A nanobody against a DUF4926 domain, swap by swap

The surface in question belongs to a DUF4926 domain-containing protein from Massilia sp. CF038. It is a patch of strands and loops where hydrophobic side chains lie among acidic ones. All structures and binding effects here are computed estimates, and only experiments could confirm them.

Target: MVDPKIKLYDAVRIKGLSQPHVFESDCFNMRQPRVGDVAYVIEIYEGPPGYELECSGENGITEWLLAFSPEEVELEKVAGSANG

Starting nanobody: QVQLQESGGGLVQPGGSLRLSCAASGTGYIIFTMGWYRQAPGKERELVASIYGAGLTSYAESVEGRFTISRDNVKNTLYLQMNSLKPEDTAMYYCRDGLTYSWGQGTQVTVSS

Predicted structure:
Amino acid sequence: MVDPKIKLYDAVRIKGLSQPHVFESDCFNMRQPRVGDVAYVIEIYEGPPGYELECSGENGITEWLLAFSPEEVELEKVAGSANG
Amino acid sequence: QVQLQESGGGLVQPGGSLRLSCAASGTGYIIFTMGWYRQAPGKERELVASIYGAGLTSYAESVEGRFTISRDNVKNTLYLQMNSLKPEDTAMYYCRDGLTYSWGQGTQVTVSS
């Protein structure tokens, strides 16, 4: 079940990753996600529930763009996030 | 329980085209982040193309410019348009859900003169 306080385009920090994420390198995925990464919520899914998150580096280059089930990831909203 | 079913494979001559389909079913299930993979005999399964929830796409270098991934959320179906096919594209092709990690059963593509 997704956290109802997390909205599209919020900035979130990864606080925990509880399952190995299946990762395949491509032009949007240069590395695995890590605890401590800050990412933006690009999509929120309902069937089944999930988040699509994007983490970009300093120059705006996407480091990863991945979908997570709510069970795979623990998220914390960061300052400047929109409320829904 | 999600189910994925590929179709549209077959035998085609070099330079030909095929369109693969991956129909998704399951109560409340909607495809968003998806990928096409392929496995040739004696080789490991490899990612061919991805489509993300926001509609962004990514391709393996070996197929870029020739293959196009797309989805139709009304039909809950993922597609792979394959043009300018080469013998090295011969493989079993699979779709995979990037959120649930579910796989389809595969459809064979054979490119041969």

Numbering runs sequentially along each chain and follows no antibody scheme. Every swap is in the binder, mostly in its binding loops, CDR1 to CDR3. Each candidate is built on the current lead and compared with it. The starting design is the first lead, and it cannot be placed reliably on the target.

Q: Arg96, in CDR3, has no known contacts. What does Arg96Thr do?

A: The modelled interaction gets weaker. A positive charge is gone, but with no reliable pose the cause stays open.

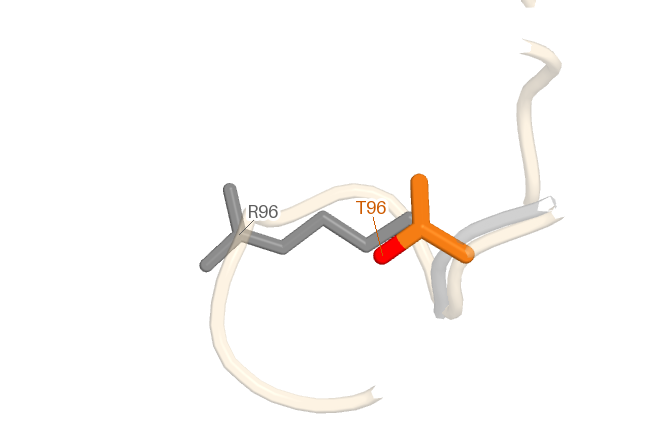
Arg96Thr, with the old binder overlaid on the new pose and no target residue close enough to draw; close-ups show old side chains in gray, new ones in orange and target residues in blue. Here and below, any dashes link polar atoms that lie close in one sampled model; the text goes by what most predictions agree on, which may be fewer bonds.

Q: Tyr52, in CDR2, also has no established partner. How does the branched, nonaromatic Tyr52Ile fare?

A: It weakens the modelled interaction. The binder's position remains uncertain, so no contact explains the loss.

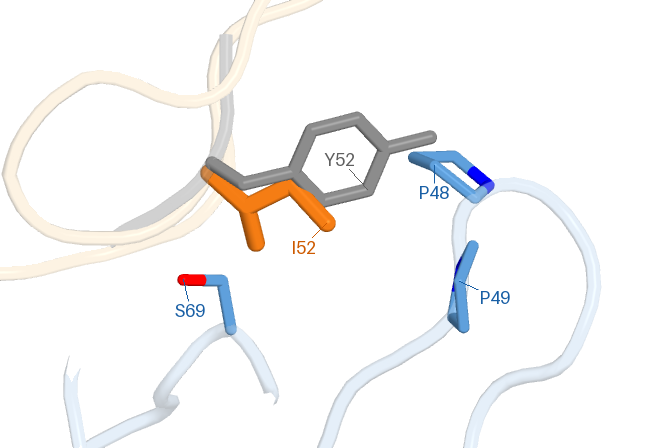
Tyr52Ile, overlaid, with target Pro48, Pro49 and Ser69.

Q: Gly53Thr/Arg96Gly removes a glycine from CDR2 and adds one to CDR3, at sites without known contacts. What follows?

A: The modelled interaction is weaker, and still no pose is dependable. Either swap could alter loop flexibility.

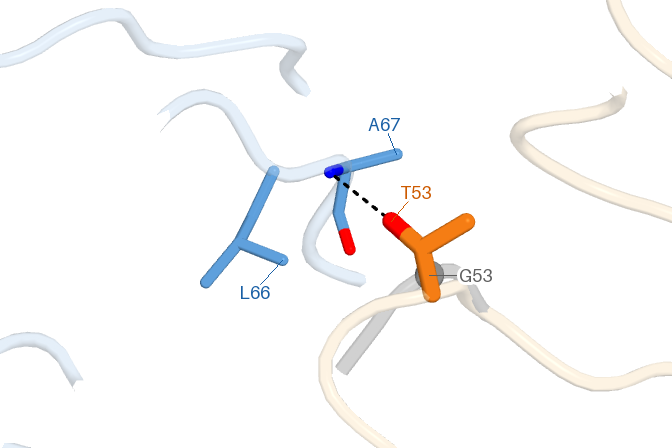
Gly53Thr, overlaid, with target Leu66 and Ala67.

Q: Phe32Pro/Tyr52Pro/Tyr101Phe changes an aromatic residue in each CDR, none with an assigned partner. What is the effect?

A: This candidate has a weaker modelled interaction and no settled placement. The prolines may constrain the backbone unfavorably, though no swap is isolated.

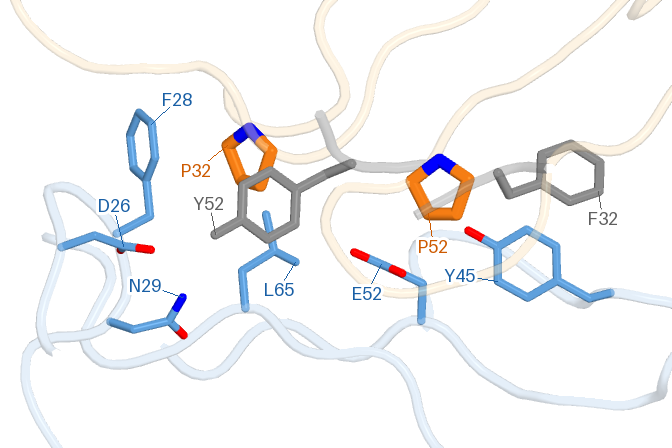
Tyr52Pro and Phe32Pro with target Phe28, Tyr45, Glu52 and Leu65.

Q: Tyr52Phe removes only the hydroxyl from Tyr52, whose contacts are unknown. Does that matter?

A: The modelled interaction weakens. With the pose unresolved, the hydroxyl cannot be tied to any hydrogen bond.

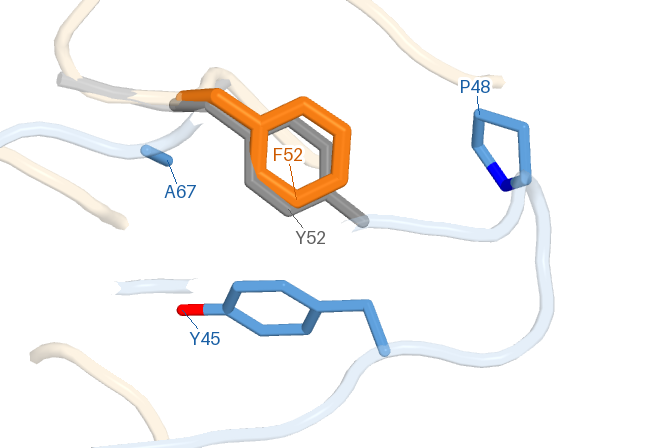
Tyr52Phe, overlaid, with target Tyr45, Pro48 and Ala67.

Q: Neither Tyr29 in CDR1 nor Leu56 in CDR2 has a defined contact. What comes of Tyr29Phe/Leu56Ser?

A: The result is a weaker modelled interaction, with no trustworthy structure to explain it.

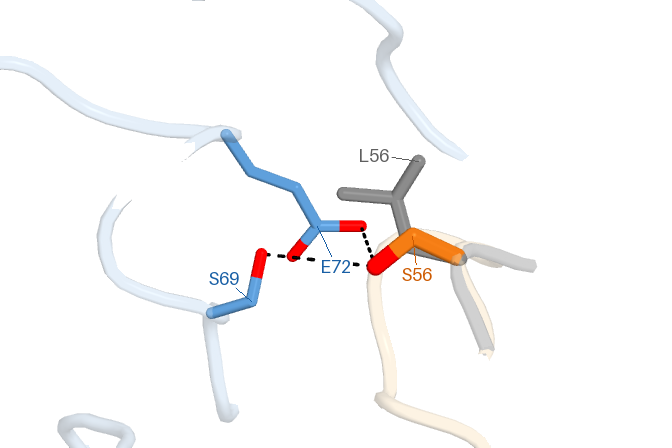
Leu56Ser, overlaid, with target Ser69 and Glu72.

Q: Thr57Ser/Leu99Tyr trims a CDR2 side chain and enlarges one in CDR3, both without known partners. How does it compare?

A: Its modelled interaction is weaker than the current lead's, and where the new ring sits is uncertain.

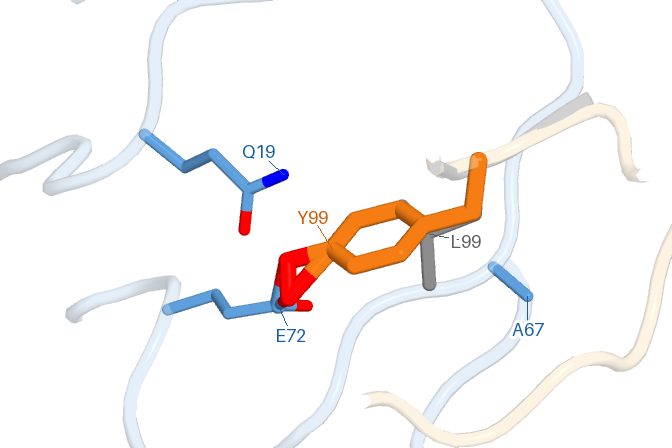
Leu99Tyr, overlaid, with target Gln19, Ala67 and Glu72.

Q: Tyr52Ser/Leu99Phe/Tyr101Arg shrinks a CDR2 residue and gives CDR3 a new ring and charge. The old residues have no assigned contacts. What happens?

A: The modelled interaction gets weaker. No convincing pose emerges, and the swaps cannot be judged separately.

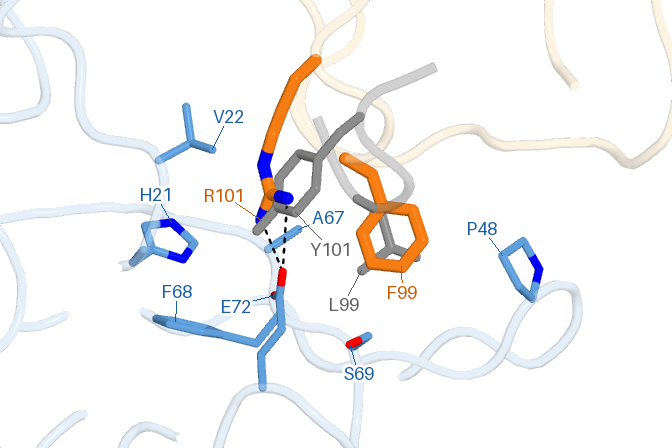
Leu99Phe and Tyr101Arg with target His21, Pro48, Phe68 and Glu72.

Q: Phe32Trp/Tyr52Met/Ala54Arg alters CDR1 and CDR2, again where contacts are unknown. What does it yield?

A: It yields a weaker modelled interaction and no reliable pose. Every candidate replacing Tyr52 has lost ground, which hints that tyrosine suits this position.

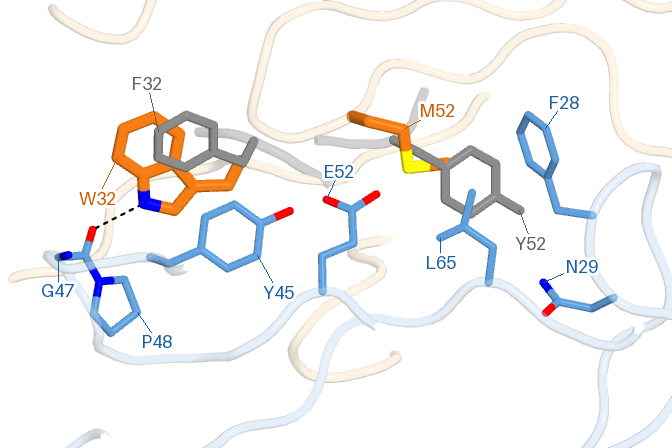
Tyr52Met and Phe32Trp with target Phe28, Tyr45, Pro48 and Leu65.

Q: Leu56Asp puts an acid in place of a CDR2 leucine with no known partner. Which way does it go?

A: The modelled interaction weakens. Repulsion from the acidic target is conceivable, but serine here also featured in a loss, and neither pose is dependable.

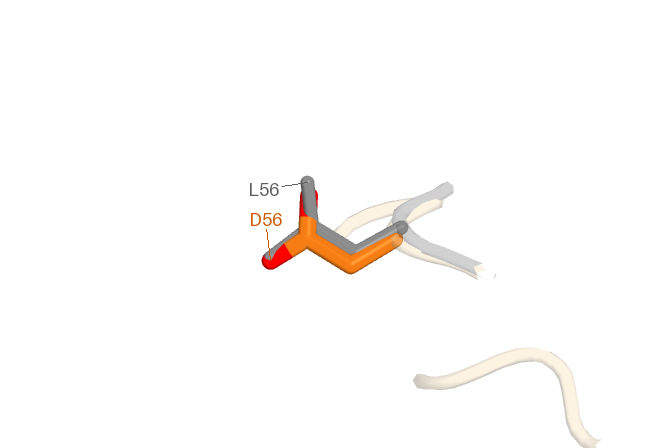
Leu56Asp, overlaid, with no target residue near enough to draw.

Q: Thr33Tyr/Tyr101Arg adds a ring to CDR1 and a positive charge to CDR3. Neither old residue has a defined contact. What results?

A: The modelled interaction gets stronger, a credible pose appears, and this candidate becomes the current lead. Tyr33 rests against target Glu52, Leu66 and Ala67 and hydrogen-bonds to the backbone of Leu65. Arg101 forms a salt bridge with target Glu72 and a hydrogen bond to the Ala67 backbone.

A ring lying on the strands and a charge pair nearby plausibly fix the binder's orientation together. Arg101 also appeared in an earlier, weaker candidate, so it does not guarantee a gain.

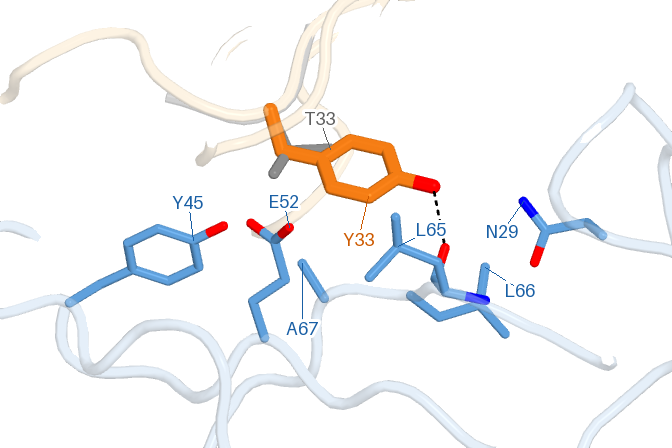
Thr33Tyr with target Glu52, Leu65, Leu66 and Ala67.

Q: In CDR2, the backbone of Gly53 hydrogen-bonds to target Glu52, which Ala54 only grazes. What does Gly53Asn/Ala54Ile do?

A: The modelled interaction becomes weaker, and the pose is no longer reliable. Larger side chains may crowd this turn or distort the backbone that meets Glu52, though either swap could be responsible.

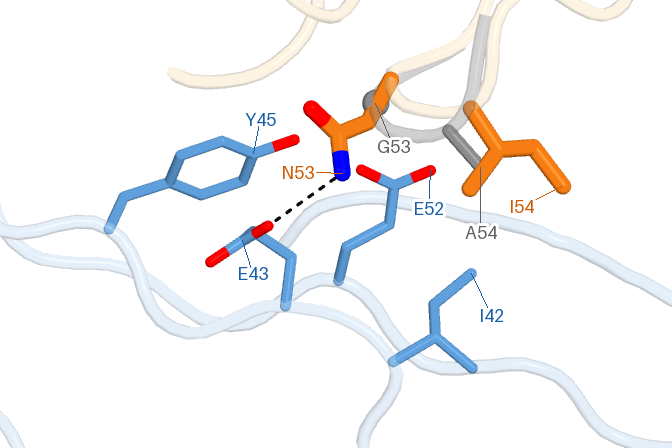
Gly53Asn and Ala54Ile with target Ile42, Glu43, Tyr45 and Glu52.

Q: Ser58, in CDR2, lies against target Asp26 and Phe28 and hydrogen-bonds to the Cys27 backbone. How does Ser58Lys fare?

A: It strengthens the modelled interaction and is carried forward. Lys58 keeps only the contact with Phe28, a ring that binder Leu47 and Ser50 now also touch, while Arg101 reaches target Phe23. Binder Tyr37 loses its hydrogen bond and packing with target Glu24, and binder Tyr52 loses its hydrogen bond to Asp26.

Closer packing around Phe28 seems to outweigh the lost bonds. Lysine's charge may also suit this acidic loop, although no salt bridge appears.

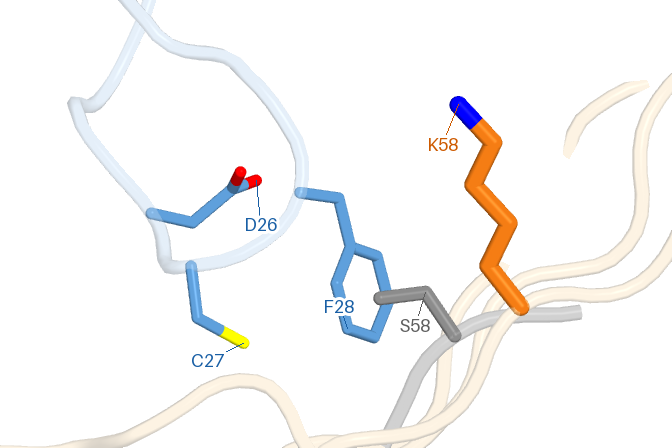
Ser58Lys with target Asp26, Cys27 and Phe28.

Q: Tyr29, in CDR1, touches target Pro48. Leu99, in CDR3, nestles among target Tyr45, Pro48, Gly50, Ala67, Phe68 and Ser69. What follows from Tyr29Lys/Leu99Phe?

A: The modelled interaction gets much weaker, and the binder has no dependable placement. Lysine may be a poor substitute for a ring against proline, or phenylalanine may fit badly in this setting. The pair cannot tell these apart.

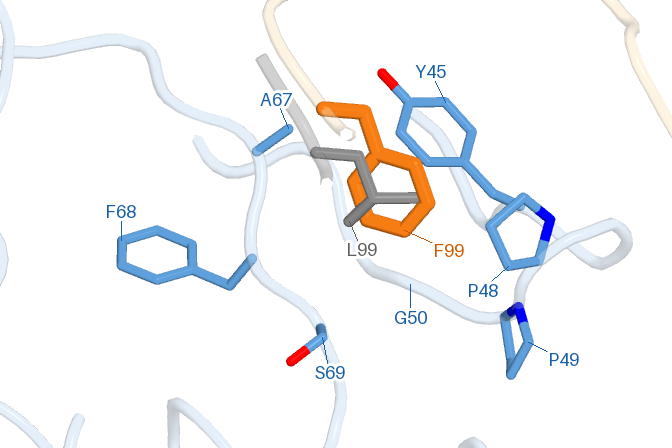
Leu99Phe with target Tyr45, Pro48, Ala67 and Phe68.

Q: Phe32, in CDR1, leans on target Tyr45, Ser50 in CDR2 touches target Phe28, and Leu99 sits in its pocket as before. What about Phe32Trp/Ser50Asn/Leu99Phe?

A: The modelled interaction is stronger, and all these swaps enter the current lead. Trp32 spans target Glu43 and Tyr45 and hydrogen-bonds to the Glu46 backbone, probably through a ring NH that phenylalanine lacks. Asn50 stays on Phe28. Phe99 keeps leucine's partners and adds target Pro49.

Elsewhere, binder Tyr33 now packs against target Leu65, and the Ala54 backbone hydrogen-bonds to target Glu52. Arg101 trades its bond to Ala67 for one to target His21, and Tyr29 leaves Pro48.

The larger rings may fill the surface better, but no swap can claim the gain, and both Trp32 and Phe99 also occurred in weaker candidates. Since Phe99 is tolerated here, suspicion for the previous loss shifts toward Lys29.

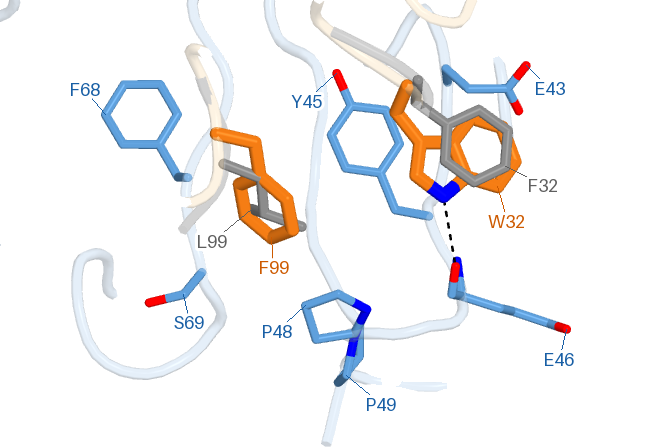
Leu99Phe and Phe32Trp with target Glu43, Tyr45, Glu46, Pro49 and Phe68.

Q: Arg101, in CDR3, packs against and hydrogen-bonds to target His21, and pairs with Glu72. What does Arg101Ala do?

A: The modelled interaction weakens sharply, and the pose becomes unreliable. Alanine has neither the reach nor the charge for those contacts, so this single swap suggests that Arg101 is an anchor.

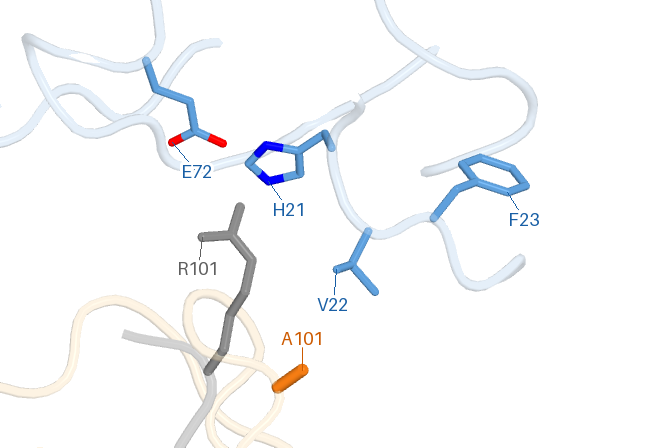
Arg101Ala with target His21, Val22, Phe23 and Glu72.

Q: Arg96, also in CDR3, forms a salt bridge with target Glu24. How does Arg96Tyr compare?

A: Its modelled interaction is far weaker. Tyr96 and binder Trp103 both touch Glu24, but the salt bridge is gone and Phe99 loses target Pro49. Neutral rings apparently cannot replace a positive partner for this acid. The earlier threonine and glycine candidates also lacked the charge and also fell behind.

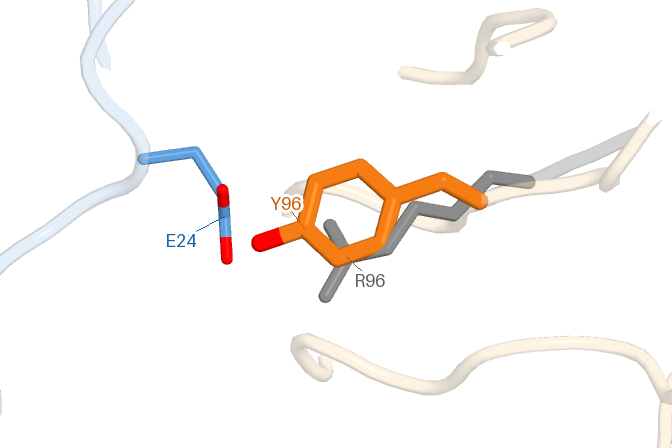
Arg96Tyr with target Glu24.

The best design overall carries Phe32Trp/Thr33Tyr/Ser50Asn/Ser58Lys/Leu99Phe/Tyr101Arg. Its modelled interaction is far stronger than the starting design's, and its predicted interface is moderately confident.

Final nanobody: QVQLQESGGGLVQPGGSLRLSCAASGTGYIIWYMGWYRQAPGKERELVANIYGAGLTKYAESVEGRFTISRDNVKNTLYLQMNSLKPEDTAMYYCRDGFTRSWGQGTQVTVSS

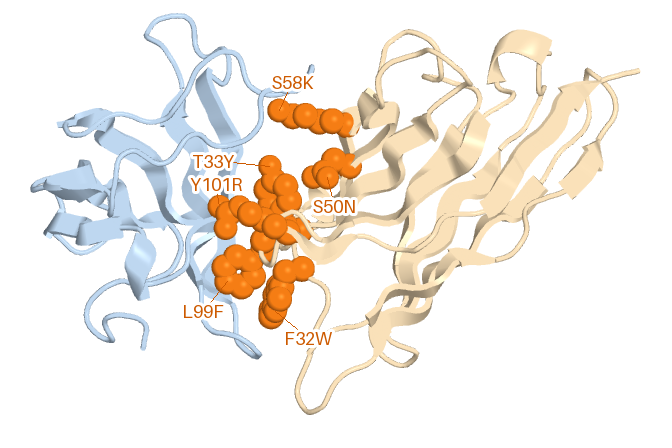
The whole final complex, with the target pale blue, the binder pale orange and side chains that differ from the start as orange spheres.

For this target, the predictions most clearly favor arginine at binder positions 96 and 101, facing target Glu24 and the His21 and Glu72 pair. They also favor aromatic residues over the central strands and adjoining loop: Trp32 on target Tyr45, Tyr33 along Leu65 to Ala67, and Phe99 between Tyr45, Pro48 and Phe68. These rings arrived with other swaps, so their individual worth is less certain.

Around target Phe28, the predictions favor packing from binder Leu47, Asn50 and Lys58. Binder Tyr52 is best left against target Leu65. Small residues at binder positions 53 and 54 appear to let the backbone reach target Glu52, while the backbone of binder Ile30 bonds to that of target Gly47.

The changes to avoid, by these predictions, are removing either arginine, replacing Tyr52, enlarging positions 53 and 54 together and, more tentatively, placing lysine at 29 or aspartate at 56.